The target is a PqqD family peptide modification chaperone from Pontixanthobacter, possibly just one domain of it.

Target sequence: MSAIRKASGEFIETDVDDETIIVSLASGELFSVKETGLAIWKLIDGSRDRGQLITALSAAYSVDETEIAYDIDAFLTDAARAGLLA

Starting minibinder: SDEIEEIIKQLQELLKNPKGRKKLKEIVDVFEEAEEETEEEDIKEAIEEAIERLEEEEKDEEGKELLRLLRKLFKIKPDAFRFKLKKPKKN

Structure prediction before any mutation:
């Protein structure tokens, strides 16, 4: 399984307060990424596959891997559909 | 796609300035509130009304340009104005 990477160059992002606003260059879609989604987004740096993301966030939030996996899978699905992942 | 790319380039210029980034967040907050208060099938209309209201109230030239660019994006892809990558949950 390959490390998950952001499609750098396919979106812009800007940090404001406790969130990041992302605009897809391909679709023009706007996303407000906060809370758990922002934690996931910040960990996608090309060094972790899906399982490693789950393990890292499970440890960081002290929650069962099964519980956080739902959130991570939903996030990755949405991000991939929006063209944000390589 | 070329039109969207041009709009995004202009957005990037405005967002180099911290004031522009703050203004964008203020605008997005209004859109999120309008979306939250509205039935799914009416969200497009609610966003359009929010843009119109913001355009009438905005006095800052940077804010006016941001709204102009967002209106152009909205006209090209109105169904793509979804403001959360994932719905937030309470901890």
């Amino acid at each position: 399984m390959s490390a998950i990477r952001k499609a750098s160059g396919e979106f812009i992002e800007t940090d404001v307060d406790d969130e990041t606003i992302i605009v897809s260059l391909a679709s023009g879609e706007l996303f407000s990424v906060k809370e758990t989604g922002l934690a996931i987004w910040k960990l996608i740096d090309g060094s972790r596959d899906r399982g490693q993301l789950i393990t890292a966030l499970s440890a960081a939030y002290s929650v069962d891997e099964t519980e956080i996996a739902y959130d991570i899978d939903a996030f990755l699905t949405d991000a991939a559909r929006a063209g944000l992942l390589a | 796609s070329d039109e969207i790319e041009e709009i995004i380039k202009q957005l990037q210029e405005l967002l180099k300035n911290p004031k522009g980034r703050k203004k964008l967040k203020e605008i997005v907050d209004v859109f999120e509130e309008a979306e939250e208060e509205t039935e799914e099938e009416d969200i497009k209309e609610a966003i359009e009304e929010a843009i119109e209201r913001l355009e009438e109230e905005e006095k800052d030239e940077e804010g006016k340009e941001l709204l102009r660019l967002l209106r152009k994006l909205f006209k090209i892809k109105p169904d793509a104005f979804r403001f959360k990558l994932k719905k937030p949950k309470k901890n």

Every structure and every effect on binding described here is computed, and none is measured.

The first trial puts phenylalanine in place of Leu73, in the binder's fourth helix. Predicted affinity falls. Neither the starting design nor the mutant settles into a reliable position on the target, so there are no trustworthy contacts to explain the drop. The starting design remains the current lead.

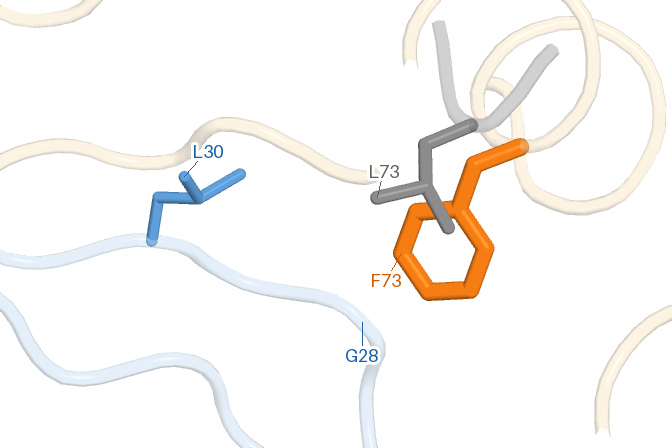
Phenylalanine in place of Leu73 near target Gly28 and Leu30, with the old side chain gray, the new one orange and the target's residues blue. The close-ups each come from a single predicted structure, whose polar contacts are dashed; the description keeps to bonds found in a majority of the models.

Tyrosine in place of Lys86, in a loop near the binder's C-terminus, leaves predicted affinity essentially unchanged. Replacing the positive charge with an aromatic ring still gives no well-defined complex, and the mutation is dropped.

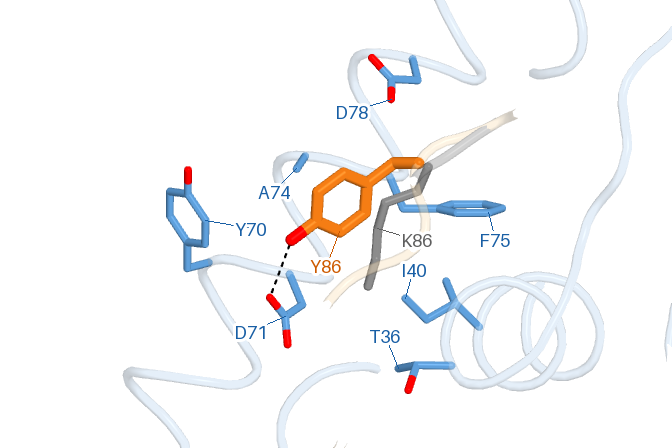
Tyrosine in place of Lys86, with target Thr36, Asp71, Phe75 and Asp78.

Leucine in place of that same Lys86 is expected to enhance affinity greatly. A defined complex now appears, with the leucine against the target's Thr36, Gly37 and Phe75. Since tyrosine also removes the charge without helping, the site probably wants a compact aliphatic side chain, which can be buried beside Phe75 with no polar group to satisfy. This design becomes the current lead.

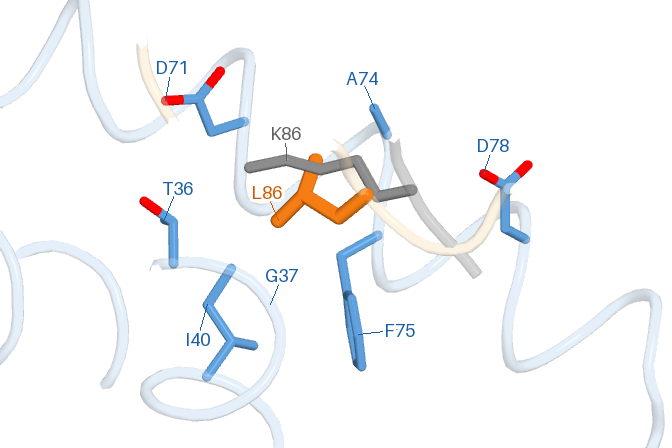
Leucine in place of Lys86, with target Thr36, Gly37 and Phe75.

With tryptophan in place of Glu32, in the binder's second helix, the predicted effect is strongly negative. The glutamate forms a salt bridge with target Lys34, although it also lies near the like charge of target Glu19. Tryptophan cannot make that bridge, and the binder no longer docks convincingly. The lost pairing, the added bulk or both may be responsible, and Glu32 stays.

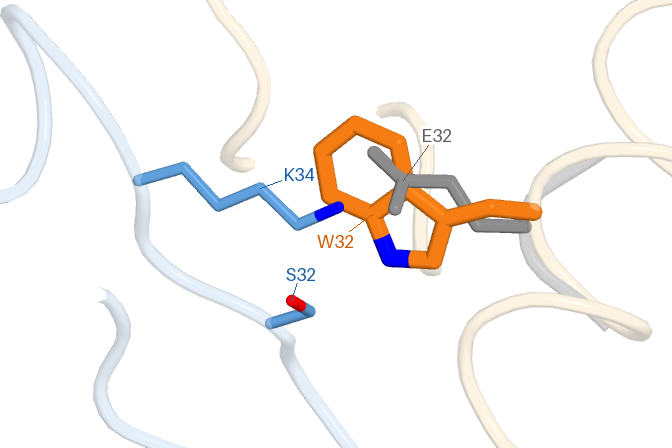
Tryptophan in place of Glu32, with target Ser32 and Lys34.

Methionine in place of Pro88, in the binder's C-terminal loop, is expected to reduce affinity. Proline rests against target Glu35, whereas methionine reaches Thr36, Ile40 and Asp71, and binder Lys90 picks up target Tyr61. These new contacts do not account for the decline, though a more flexible tail could contribute. The current lead keeps its proline.

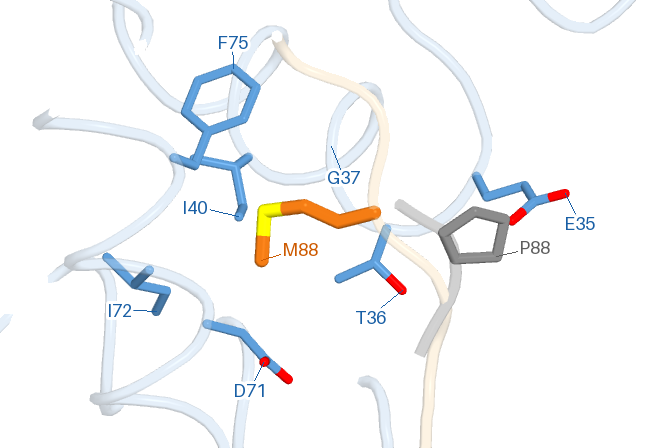
Methionine in place of Pro88, with target Glu35, Thr36, Ile40 and Asp71.

Next comes glycine in place of Leu85, in the binder's strand, and predicted affinity falls sharply. The leucine lies against the target's Phe31, Val33 and Asp78, and without it the model cannot place the binder reliably. Glycine leaves that largely hydrophobic patch uncovered and is also a poor strand former, so the mutation probably costs both packing and backbone order. It is discarded.

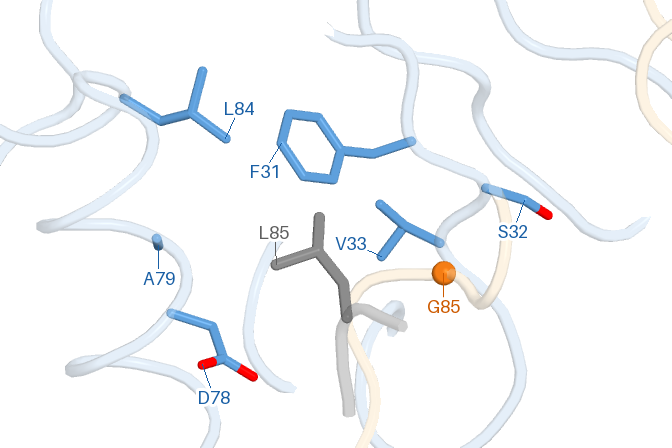
Glycine in place of Leu85, with target Phe31, Val33 and Asp78.

For glutamine in place of Lys25, in the binder's second helix, the model predicts a large loss of affinity. Lysine runs along target Val16, Asp17 and Glu19 and forms a salt bridge with Glu19. With glutamine, the docking becomes uncertain. Because glutamine is still fairly long and polar, the positive charge is probably what matters beside this acidic stretch, and Lys25 is retained.

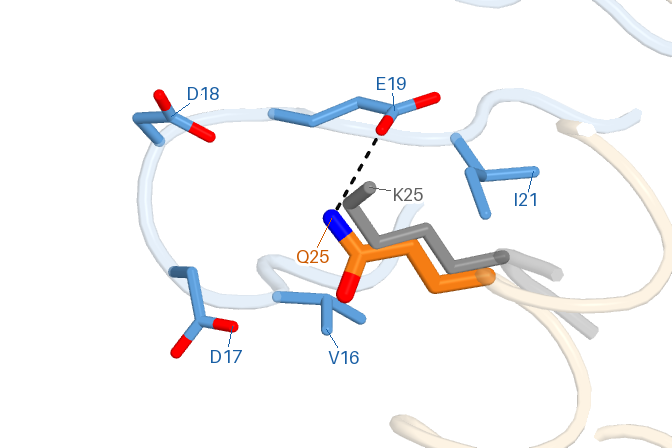
Glutamine in place of Lys25, with target Val16, Asp17 and Glu19.

Valine in place of Phe83, in the binder's strand, has a positive predicted effect. Both side chains touch target Leu30, so the differences lie around them. Binder Phe31 now meets Leu30, Glu32 hydrogen bonds to target Ser32, and Lys84 forms a salt bridge with target Glu29. Meanwhile, binder Lys25, Leu70 and Ala80 lose their packing against target Glu19, Leu30 and Glu29, respectively. A smaller, beta-branched residue suits a strand and may let its neighbours settle more favorably. Val83 joins Leu86 in the current lead.

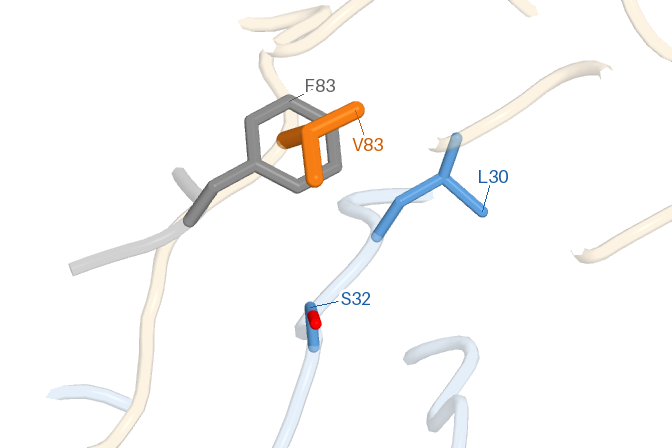
Valine in place of Phe83, with target Leu30 and Ser32.

Back in the binder's fourth helix, glutamine in place of Leu73 lowers predicted affinity. Either residue only grazes target Gly28. Binder Ala80 gains contact with target Glu29 and a backbone hydrogen bond to Leu30, but the first helix loses ground: Ile4 leaves target Ser27, and Ile8 leaves target Ile12 and Val23. With phenylalanine also unfavorable earlier, leucine's size and shape may help hold the binder's helices in position. Leu73 stays.

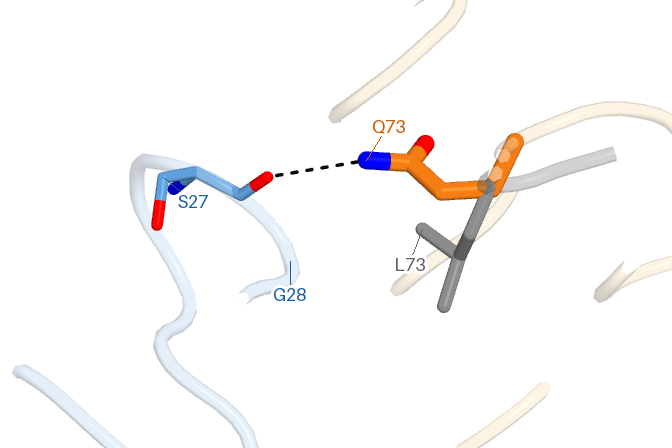
Glutamine in place of Leu73, with target Ser27 and Gly28.

Phenylalanine in place of Ile8, in the binder's first helix, is expected to reduce affinity. Isoleucine sits on a hydrophobic patch made of target Ile12, Val23 and Leu25. The ring keeps Ile12 and Leu25 but trades Val23 for Phe11, while binder Ile4 loses target Ser27 and Ala80 gains target Glu29. The ring seems too bulky to nestle into the patch, and the current lead is unchanged.

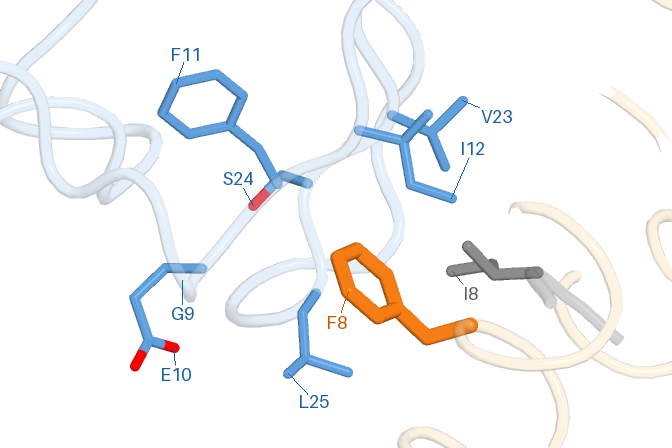
Phenylalanine in place of Ile8, with target Phe11, Ile12, Val23 and Leu25.

Lysine in place of Leu86 restores the original residue in the binder's loop, and predicted affinity drops steeply. In the current lead, this leucine has come to lie among target Phe31, Val33, Phe75 and Asp78, with a backbone hydrogen bond to Ser32. Lysine merely brushes Thr36 and Asp71, and the binder shifts. Binder Arg82 and Lys84 lose their backbone hydrogen bonds to target Leu30, and Val83 loses its contact there, although Lys25 regains packing against target Glu19. Leu86 appears to anchor the strand pairing, so it is kept.

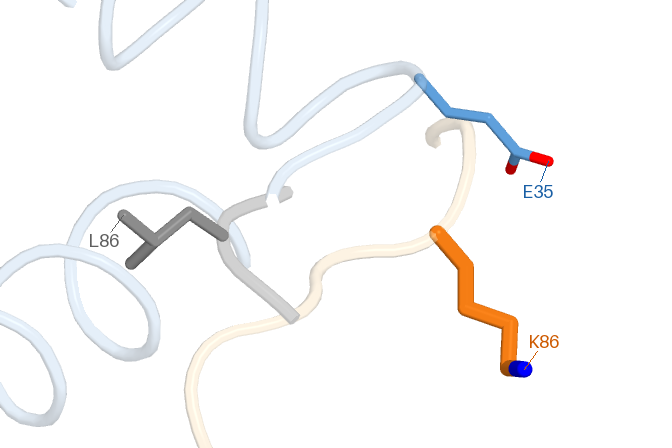
Lysine in place of Leu86, with the old binder laid onto the new pose and target Glu35 drawn.

With valine in place of Ile8, in the binder's first helix, predicted affinity rises. Valine touches the same target residues, Ile12, Val23 and Leu25. Binder Glu5 also reaches Leu25, while Arg82 gives up its backbone hydrogen bond to target Leu30. Taken with the phenylalanine result, this suggests that a smaller hydrophobic side chain lets the helix sit more snugly. Val8 is carried into the current lead.

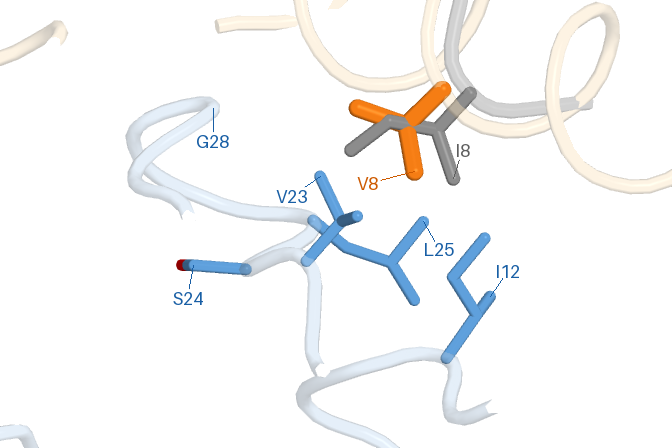
Valine in place of Ile8, with target Ile12, Val23 and Leu25.

Arginine in place of Glu5, a turn earlier in that helix, makes no appreciable difference to predicted affinity. It preserves the contact with target Leu25 and adds a salt bridge to Glu10 and a hydrogen bond to the backbone of Gly9. However, binder Glu32 loses its hydrogen bond to target Ser32. The changes may cancel, or the new bonds may be too exposed to water to add much. Glu5 remains.

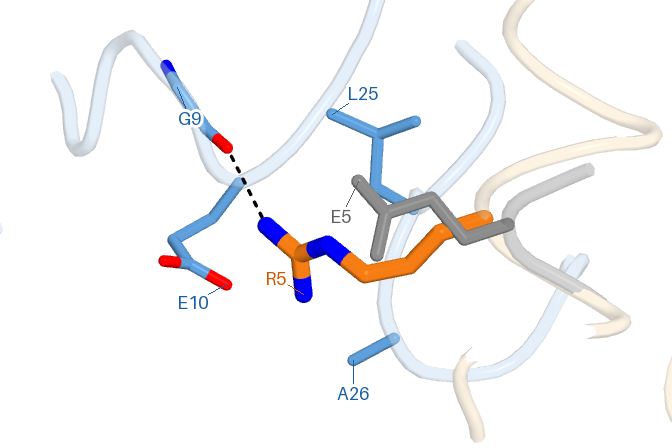
Arginine in place of Glu5, with target Gly9, Glu10 and Leu25.

The predicted effect of valine in place of Leu24, in the binder's second helix, is negative. Leucine makes good contact with target Ile21, which the shorter valine hardly reaches. Here the extra length seems necessary to span the gap, and valine is also less comfortable in a helix. The current lead keeps Leu24.

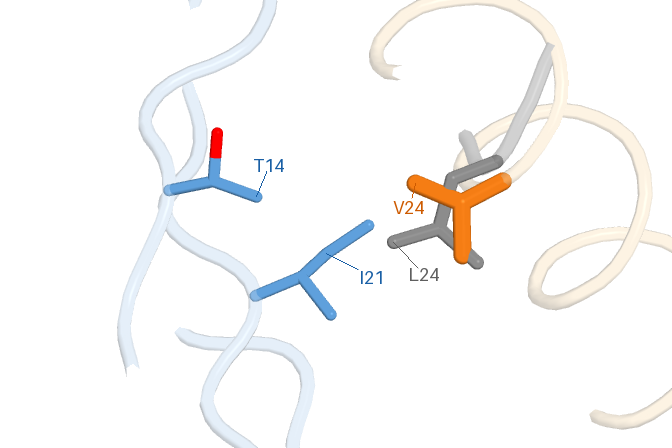
Valine in place of Leu24, with target Thr14 and Ile21.

Histidine in place of Pro88, in the binder's C-terminal loop, is predicted to be roughly neutral. Proline, which by now lies against target Asp71, gives way to a ring that touches Ala74 on the same target helix. One peripheral contact apparently substitutes for another, and the mutation is not adopted.

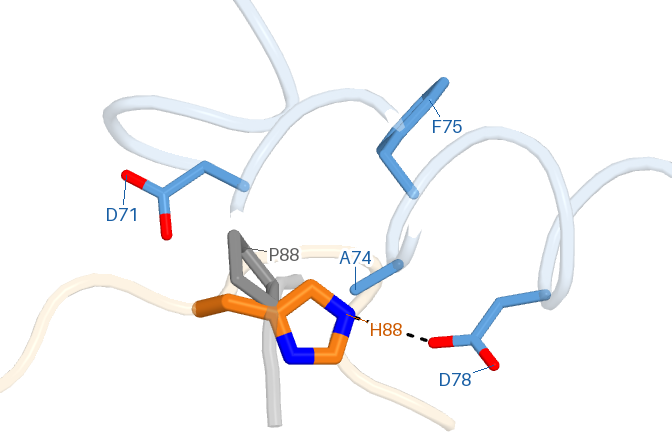
Histidine in place of Pro88, with target Asp71 and Ala74.

Aspartate in place of Glu32, in the binder's second helix, is expected to reduce affinity. Despite its proximity to target Glu19, the glutamate hydrogen bonds to target Ser32 and pairs with Lys34. Aspartate has the same charge but holds no lasting contact with the target, and binder Val83 also loses target Leu30. Together with the tryptophan result, this suggests that the position needs both the negative charge and the reach of glutamate, which stays.

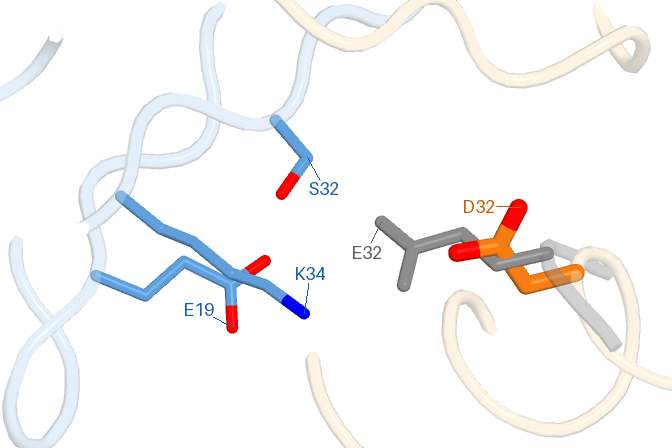
Aspartate in place of Glu32, with target Glu19, Ser32 and Lys34.

The best design overall therefore carries valine in place of Ile8, valine in place of Phe83 and leucine in place of Lys86. Its predicted affinity is far above that of the starting design, and its interface is modelled with confidence.

Final minibinder: SDEIEEIVKQLQELLKNPKGRKKLKEIVDVFEEAEEETEEEDIKEAIEEAIERLEEEEKDEEGKELLRLLRKLFKIKPDAFRVKLLKPKKN

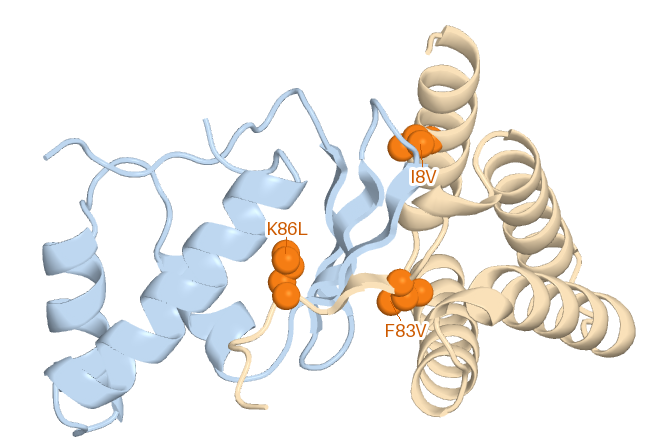
The whole final complex, with the target pale blue, the binder pale orange and the side chains that differ from the start as orange spheres.

For this target, the predictions favor a binder strand that pairs with the backbone of target Leu30 and Ser32, as Lys84 and Leu86 do, anchored by leucine at binder position 86 among target Phe31, Val33, Phe75 and Asp78. Alongside it, they favor hydrophobic side chains sized to each site: valine at 83 against target Leu30, valine at 8 on target Ile12, Val23 and Leu25, and the longer leucine at 24 to reach target Ile21. Leucine is also preferred at 73. The modelled charge pairs to preserve are binder Lys25 with target Glu19 and binder Glu32 with target Lys34, while binder Lys84 with target Glu29 is present but never tested alone.

The predictions argue against lysine or tyrosine at binder position 86, phenylalanine at 8 or 83, glycine in the strand, removing the charge at 25 or 32, and shortening the side chain at 24 or 32. New contacts at the edges, from positions 5 and 88, bring no predicted gain.